Editing a nanobody against a nucleotidyltransferase domain-containing protein

The target is a nucleotidyltransferase domain-containing protein from a Gammaproteobacteria bacterium: MLGDAAMTKAMLDTMEERTANRETVDAATVRIMDAFVERLGKADLPEVQRVLLYGSRARGNWHEESDVDIAVVFRGEAPRAFPFGLLRRLSRIAHEAMWATGCAIYPSAKPVFEAQIKEPSTAGNAAFFESLATEGIEWTPRNG

The starting nanobody, numbered sequentially along its chain, is: EVQLVESGGGLVQAGGSLRLSCVASGISISNDGLAWYRQPPGNERDWVATIRDDRTLYADSVKGRFTVSRDNAKNTLYLQMNSLEPEDTATYYCWDFDRDIWGQGTLVTVSS

This is the structural model for those sequences.
């Protein structure tokens, strides 16, 4: 496992490559991710560090009805109890984005925390956070 | 005063069926967007299905097995679950996303 500085550099290098490869992500996913990120930026939430696309839409093995899998990365440590309030707010934003883009594909958003990505081996579902670190595509605003 | 109440959960064998109900009181859900979510033990709450107007949408994992519907006269949202698998074990919640009102959940346990 990479240390904090090394993991941050590896993640940045991966994200720059994947951001540059945005054109390999299908048009429906682009529309949904843009709609989601736009609404996320207006929501009353704790500070979001980054937004990651993962799953089949990120890997390129999606089908037309595949969900758009989204990890919303918040600063700090994961609370011991699952952060239900964050999930509820992300779910509302996800449904708003789904309706705005034609109600055909669901943007499935999950709250994750920066510490879980930095040290996946200490998380309860380490394999998930390791895969997120390796296959996640950071979604930056188009004008950002 | 305003609430959504789920019912119909229980223990069922793999391959079986259950029908969940979500009865609204204090509001009319006839023009609202409604969804089912589920939370497996020890995991995150995940989206299952959405209905609004004449459109329905399903998560990949339940498509073809689950059917969401509503009866506006009874102010009730339904989830028909067929061909149940152990992975469907979860507490199921209904959600009126236009009003941001959640139910309390009903537990579904699918035994192998």
């Amino acid at each position: 496992m990479l240390g904090d500085a090394a993991m941050t550099k590896a993640m940045l290098d991966t994200m720059e490559e994947r951001t540059a490869n945005r054109e390999t992500v299908d048009a429906a996913t682009v529309r949904i991710m843009d709609a989601f990120v736009e609404r996320l930026g207006k929501a009353d939430l704790p500070e979001v560090q980054r937004v990651l696309l993962y799953g089949s839409r990120a890997r390129g093995n999606w089908h037309e009805e595949s969900d758009v899998d989204i990890a919303v990365v918040f600063r700090g440590e994961a609370p011991r109890a699952f952060p239900f309030g964050l999930l509820r707010r992300l779910s509302r934003i996800a449904h708003e984005a789904m309706w705005a883009t034609g109600c055909a594909i669901y943007p499935s958003a999950k709250p994750v925390f920066e510490a879980q990505i930095k040290e996946p081996s200490t998380a309860g579902n380490a394999a998930f956070f390791e895969s997120l670190a390796t296959e996640g595509i950071e979604w930056t605003p188009r004008n950002g | 005063e305003v609430q959504l109440v789920e019912s119909g959960g229980g223990l069922v064998q793999a391959g079986g069926s259950l029908r969940l109900s979500c009865v609204a009181s204090g509001i009319s859900i006839s023009n609202d967007g409604l969804a089912w979510y589920r939370q497996p033990p020890g995991n995150e709450r995940d989206w299952v299905a959405t209905i609004r107007d004449d459109r329905t949408l399903y998560a990949d994992s339940v498509k073809g097995r689950f059917t969401v519907s509503r009866d506006n006269a009874k102010n009730t949202l339904y989830l028909q679950m067929n061909s149940l698998e152990p992975e469907d074990t979860a507490t199921y919640y209904c959600w009126d996303f236009d009003r941001d009102i959640w139910g309390q959940g009903t537990l579904v346990t699918v035994s192998s």

All structures here are computer models, and all effects on binding are predicted from them rather than measured.

Binder A35 in CDR1 only grazes target H95, and binder D98 in CDR3 only grazes target R92. Would I regret ordering A35G with D98F? Not really; predicted binding is about unchanged, and the starting design remains the parent, the best design so far. G35 has no stable target contact and F98 still just brushes R92, so the added ring seems to find little surface to cover.

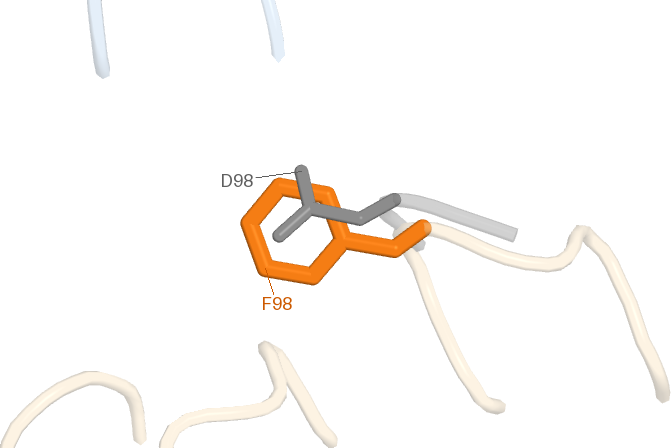
D98F is shown with the old side chain gray and the new one orange; target residues, blue in other close-ups, are too distant to be drawn. These views use one predicted model apiece and draw its polar contacts as dashes; only those that persist from model to model count as bonds in the text.

Binder F97 in CDR3 lies against target H95 and W99, and its backbone hydrogen-bonds to target R92. If I introduce F97T, does binding go down? No, it is predicted to go up, and this mutant becomes the parent. T97 keeps only the H95 contact. The contacts do not explain the gain, though a small, branched side chain may let the loop settle more comfortably.

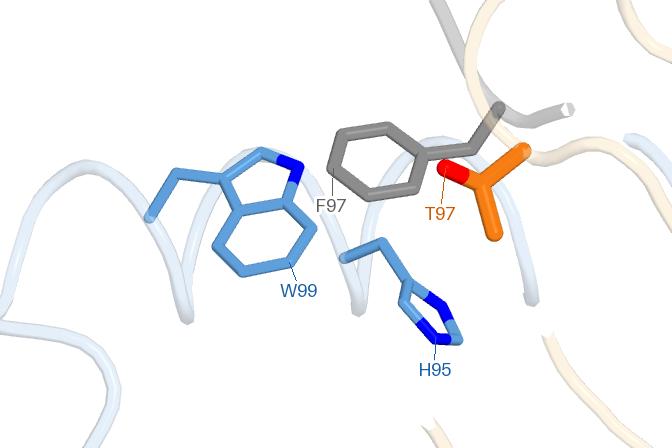
F97T is shown with target H95 and W99.

Binder R99 in CDR3 makes no consistent contact with the target. Is binding diminished in the R99K mutant? No, computed binding is about the same, and the parent stays. K99 just skims target R92, and exchanging one positive side chain for another at the fringe probably changes little.

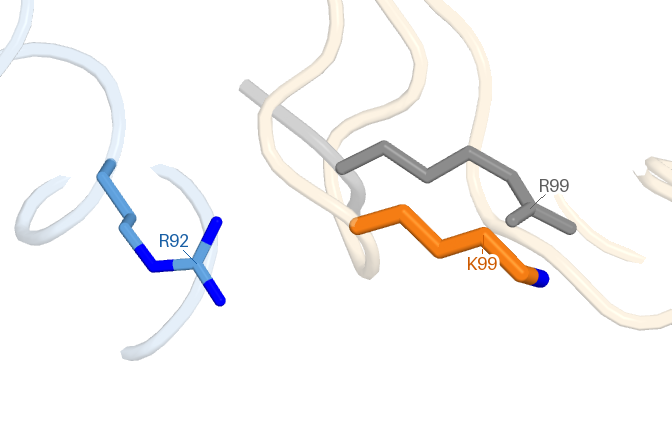
R99K is shown with target R92.

Binder R55 in CDR2 rests on C103 in a target loop. Is R55Q an order I'd regret? No, it improves predicted binding and is carried forward. Q55 rests on the same cysteine, so the contacts offer no clear reason. Perhaps a shorter, neutral side chain does the same job without the cost of partly burying a charge.

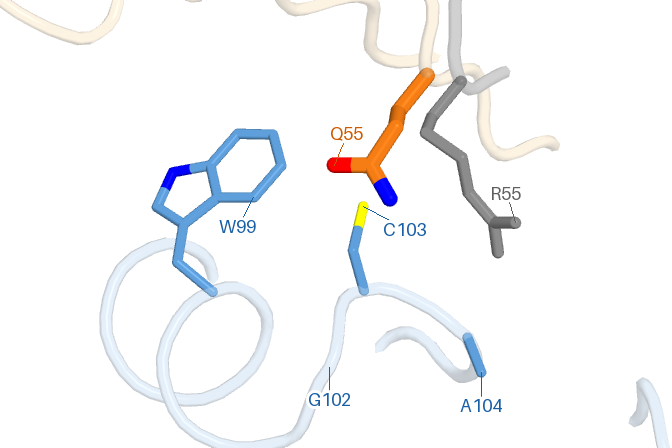
R55Q is shown with target W99, G102, C103 and A104.

Binder D100 in CDR3 forms a salt bridge and a backbone hydrogen bond with target R88, and leans on target R92. Does binding fall if I introduce D100E? Yes, it is predicted to drop sharply, and the parent is kept.

The longer E100 retains the hydrogen bond, lies against target R88, R89 and R92, and now forms salt bridges with R89 and R92. Binder K63 also pairs with target E65. However, binder Y37 loses target S91, binder R45 loses target F82, and binder D60 loses its hydrogen bond to the backbone of target D67. The new charge pairs may come at the price of a poorer overall fit.

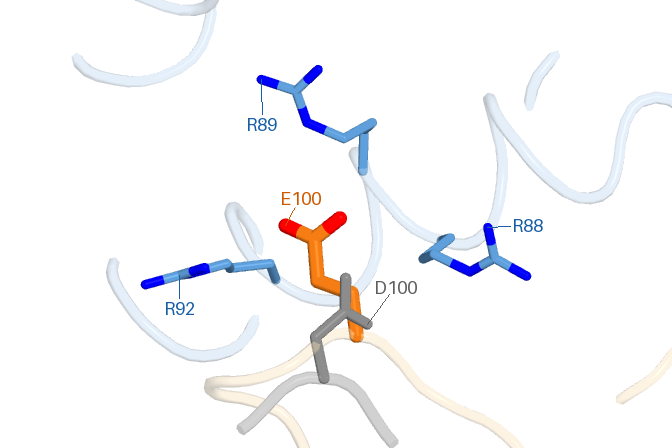
D100E is shown with target R88, R89 and R92.

In the parent, binder D98 still grazes target R92, while binder D100 pairs with target R88 and leans on R92. Is binding diminished when D98P and D100E come together? No, it is greatly enhanced in the prediction, and both edits enter the parent.

P98 has no stable target contact, and E100 again forms salt bridges with target R89 and R92. Binder K63 pairs with target E65, binder E44 pairs with target K110, and binder D60 hydrogen-bonds to target H63. Binder Y37 loses target S91, and binder R45 loses target F82 and L87. Since D100E alone does badly, proline makes the difference when glutamate is present, perhaps by stiffening the loop or removing a neighboring negative charge. Without a mutant carrying D98P alone, we cannot tell whether the glutamate itself helps.

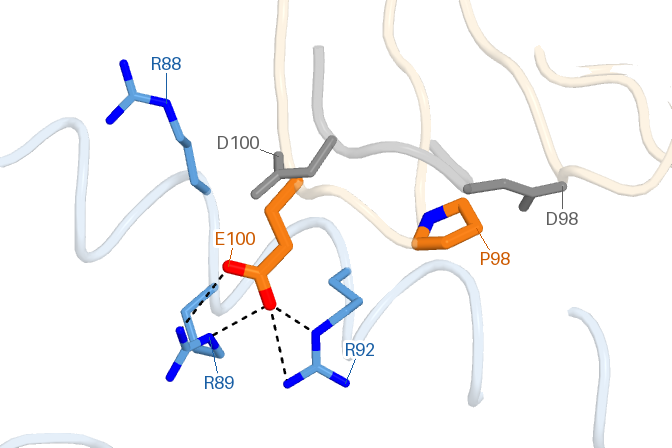
D98P and D100E are shown with target R88, R89 and R92.

Binder R52 in CDR2 lies against target W99. Would I be sorry to have ordered R52T? Probably; predicted binding gets far worse, and the parent stands. The mutant cannot be placed reliably on the target, so its contacts are unknown. Threonine is plausibly too short to cover the tryptophan ring as arginine does.

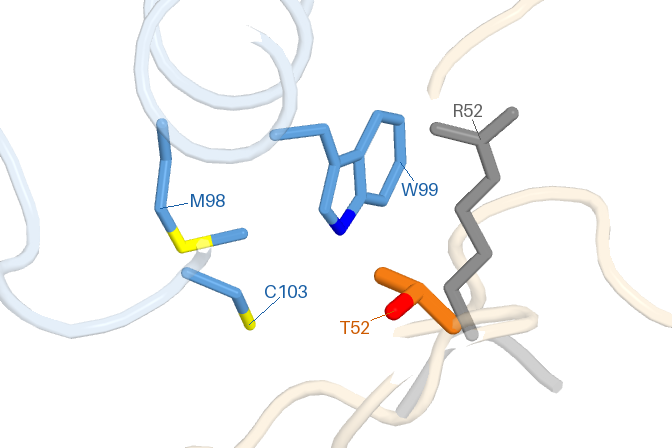
R52T is overlaid on the parent's pose, with target M98, W99 and C103.

Binder G33 in CDR1 just brushes target W99, the ring on which binder R52 rests. If I introduce G33Y and R52F, does binding go down? Yes, computed binding drops steeply, and neither edit is kept. No trustworthy arrangement of the complex emerges. The added rings may crowd W99, but this mutant cannot separate their effects.

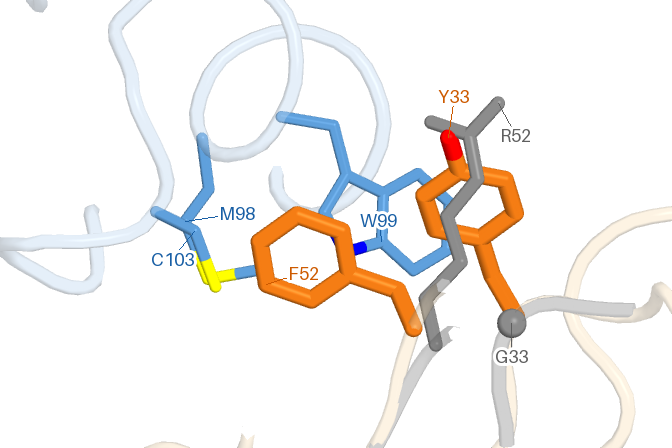
G33Y and R52F are overlaid on the parent's pose, with target M98, W99 and C103.

R52M replaces the binder arginine lying on target W99 with a long, flexible, uncharged side chain. Is binding diminished? Yes, it is predicted to be much diminished, so R52 stays.

M52 still touches W99. Binder D46 replaces E44 as the partner of target K110, binder W47 meets target D67, and the backbone of binder P98 hydrogen-bonds to target R92. Binder Y37 loses target H95, and binder T50 loses target M98. Reaching W99 is apparently not enough. Arginine's flat, positive tip may stack on the ring in a cation–π interaction, which threonine, phenylalanine and methionine cannot supply.

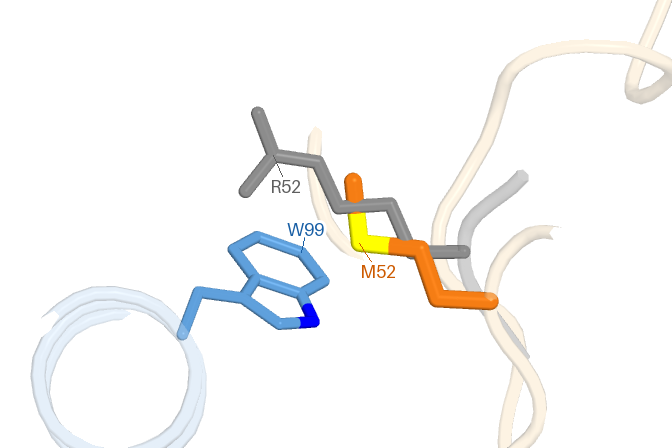
R52M is shown with target W99.

Binder L57 in CDR2 nestles among target M98, C103, A104, I105 and Y106. Is L57A something I'd regret ordering? Not really; modelled binding is about level, and the parent keeps its leucine. A57 reaches only C103, while binder W47 picks up target M98 and binder T50 loses it. That repacking may compensate, and it suggests that a residue with many neighbors need not be essential.

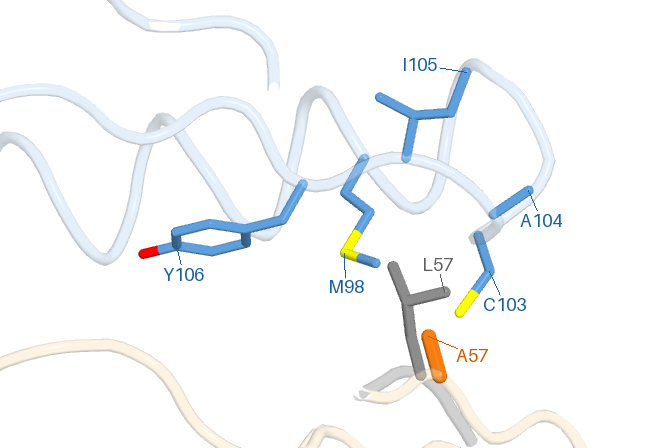
L57A is shown with target M98, C103, A104, I105 and Y106.

Binder W95 in CDR3 spans R88, S91 and R92 on a target helix. Does binding go down with W95Q? Yes, the predicted drop is large, and the edit is discarded. Q95 hydrogen-bonds to S91 but gives up the packing, and binder T97 loses the contacts it has in the parent with target R92 and W99. A polar link seems a poor substitute for a broad ring lying against arginines.

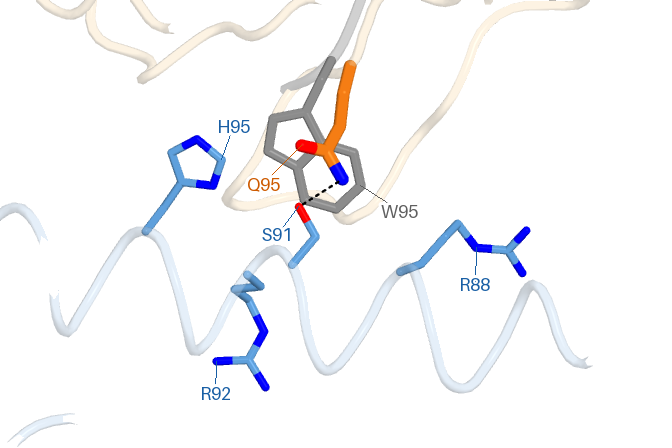
W95Q is shown with target R88, S91, R92 and H95.

Binder Q55 sits against target C103. Is binding weaker in the Q55W mutant? Yes, it is computed to be far weaker, and Q55 is retained. W55 still touches only C103. Binder E44 keeps touching target K110 but yields the salt bridge to binder D46, and binder E100 gains a backbone hydrogen bond to target R88. These shifts do not readily explain the loss, though the bulky ring may fit poorly beside the target loop.

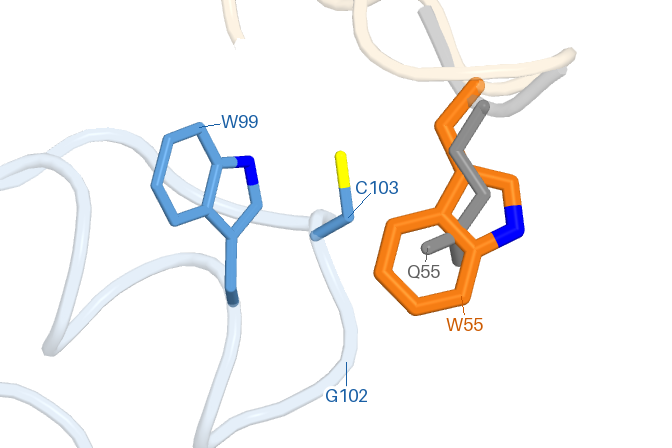
Q55W is shown with target W99, G102 and C103.

Binder G33, with no side chain, has only glancing contact with target W99. Would I regret ordering G33E? Probably; binding is expected to be far worse, and the parent is unchanged. The models give no dependable placement from which to read contacts. There may be no room for a side chain here, or CDR1 may need glycine's backbone freedom.

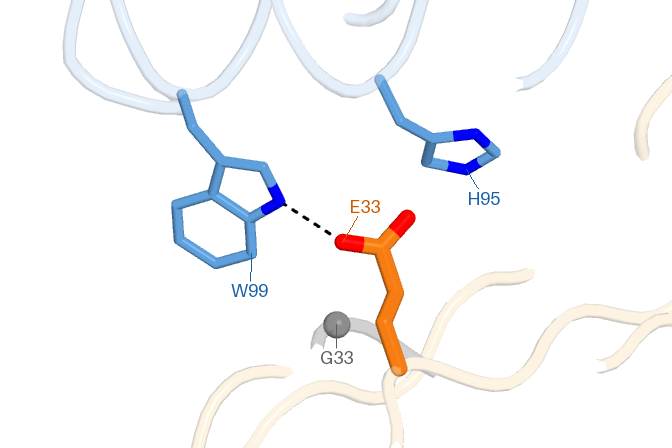
G33E is shown with target H95 and W99.

Binder T50 in CDR2 hydrogen-bonds to target H95 and presses against both it and target M98. If I introduce T50S, does binding fall? No, predicted binding rises, and this mutant becomes the parent. S50 keeps the hydrogen bond and now packs against target W99 instead. Shedding a methyl group probably eases the fit against the helix while preserving the useful hydroxyl.

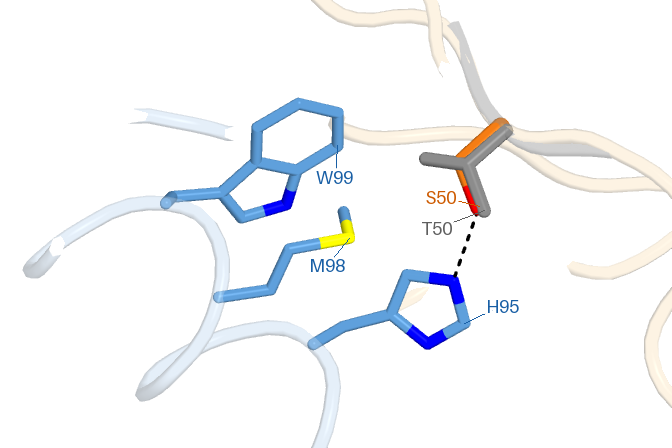
T50S is shown with target H95, M98 and W99.

Binder S50 bonds to target H95 and touches W99, while binder L57 contacts target M98 and the loop from C103 to Y106. Is binding diminished by S50N with L57Y? Yes, greatly so in the prediction, and both edits are dropped.

N50 keeps the hydrogen bond and touches H95 and W99. Y57 gains target W99 but loses I105 and Y106. Binder Q55 leaves target C103, and binder D60 loses its bond to target H63 and approaches the like-charged target D67. Gains for binder E44 at target F82 and binder P98 at target R92 evidently do not compensate. The added bulk may shift the binder, though neither edit can be blamed individually.

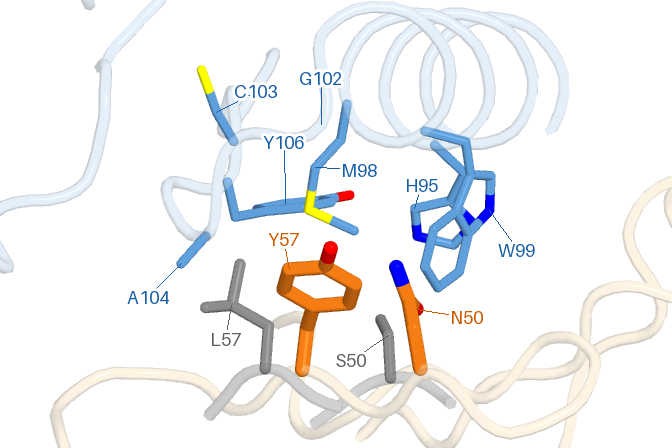
S50N and L57Y are shown with target H95, M98, W99, G102, C103, A104 and Y106.

Binder G33 skims target W99, and binder W95 covers target R88, S91 and R92. Is G33L with W95M an order I'd regret? Probably; predicted binding is far worse, and the parent stays. L33 packs against target H95 and W99, while M95 keeps R88 and S91 but loses R92. Target H95 gains binder T97 and loses binder Y37, and binder L57 loses target C103. Either edit could be responsible, since other replacements at both positions also fare badly.

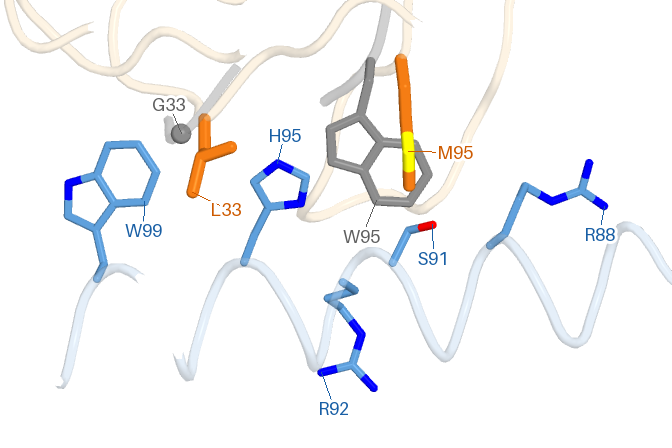
G33L and W95M are shown with target R88, S91, R92, H95 and W99.

The best design overall carries T50S, R55Q, F97T, D98P and D100E. Its interface is confidently modelled, and it is predicted to bind far better than the start: EVQLVESGGGLVQAGGSLRLSCVASGISISNDGLAWYRQPPGNERDWVASIRDDQTLYADSVKGRFTVSRDNAKNTLYLQMNSLEPEDTATYYCWDTPREIWGQGTLVTVSS

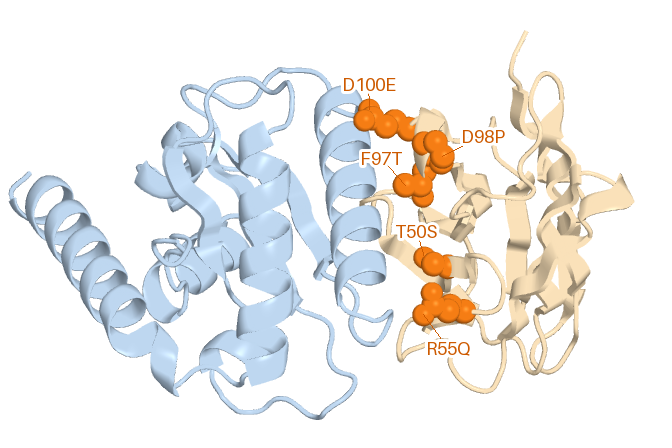
The final complex is shown with the target pale blue, the binder pale orange and the side chains that differ from the start as orange spheres.

Against the target's arginine-rich helix, the predictions favor a broad tryptophan at binder position 95, and glutamate at 100 reaching target R89 and R92, provided proline accompanies it at 98. Around target H95 and W99, they favor a binder with arginine at 52, glycine at 33, and the small hydroxyl side chains of serine at 50 and threonine at 97. Beside target C103, glutamine at binder position 55 does better than arginine or tryptophan, while 57 accepts leucine or alanine.

The binder's framework completes the modelled interface, although no mutant tests these positions. Y37 and W47 meet target Y106, R45 meets target F84, and W102 meets target L87 and R88. E44 pairs with target K110, D60 with target H63, and K63 with target E65.

The predictions argue against replacing binder R52 or W95, adding a sizable side chain at 33, placing tryptophan at 55, enlarging 50 and 57 together, or making D100E on its own.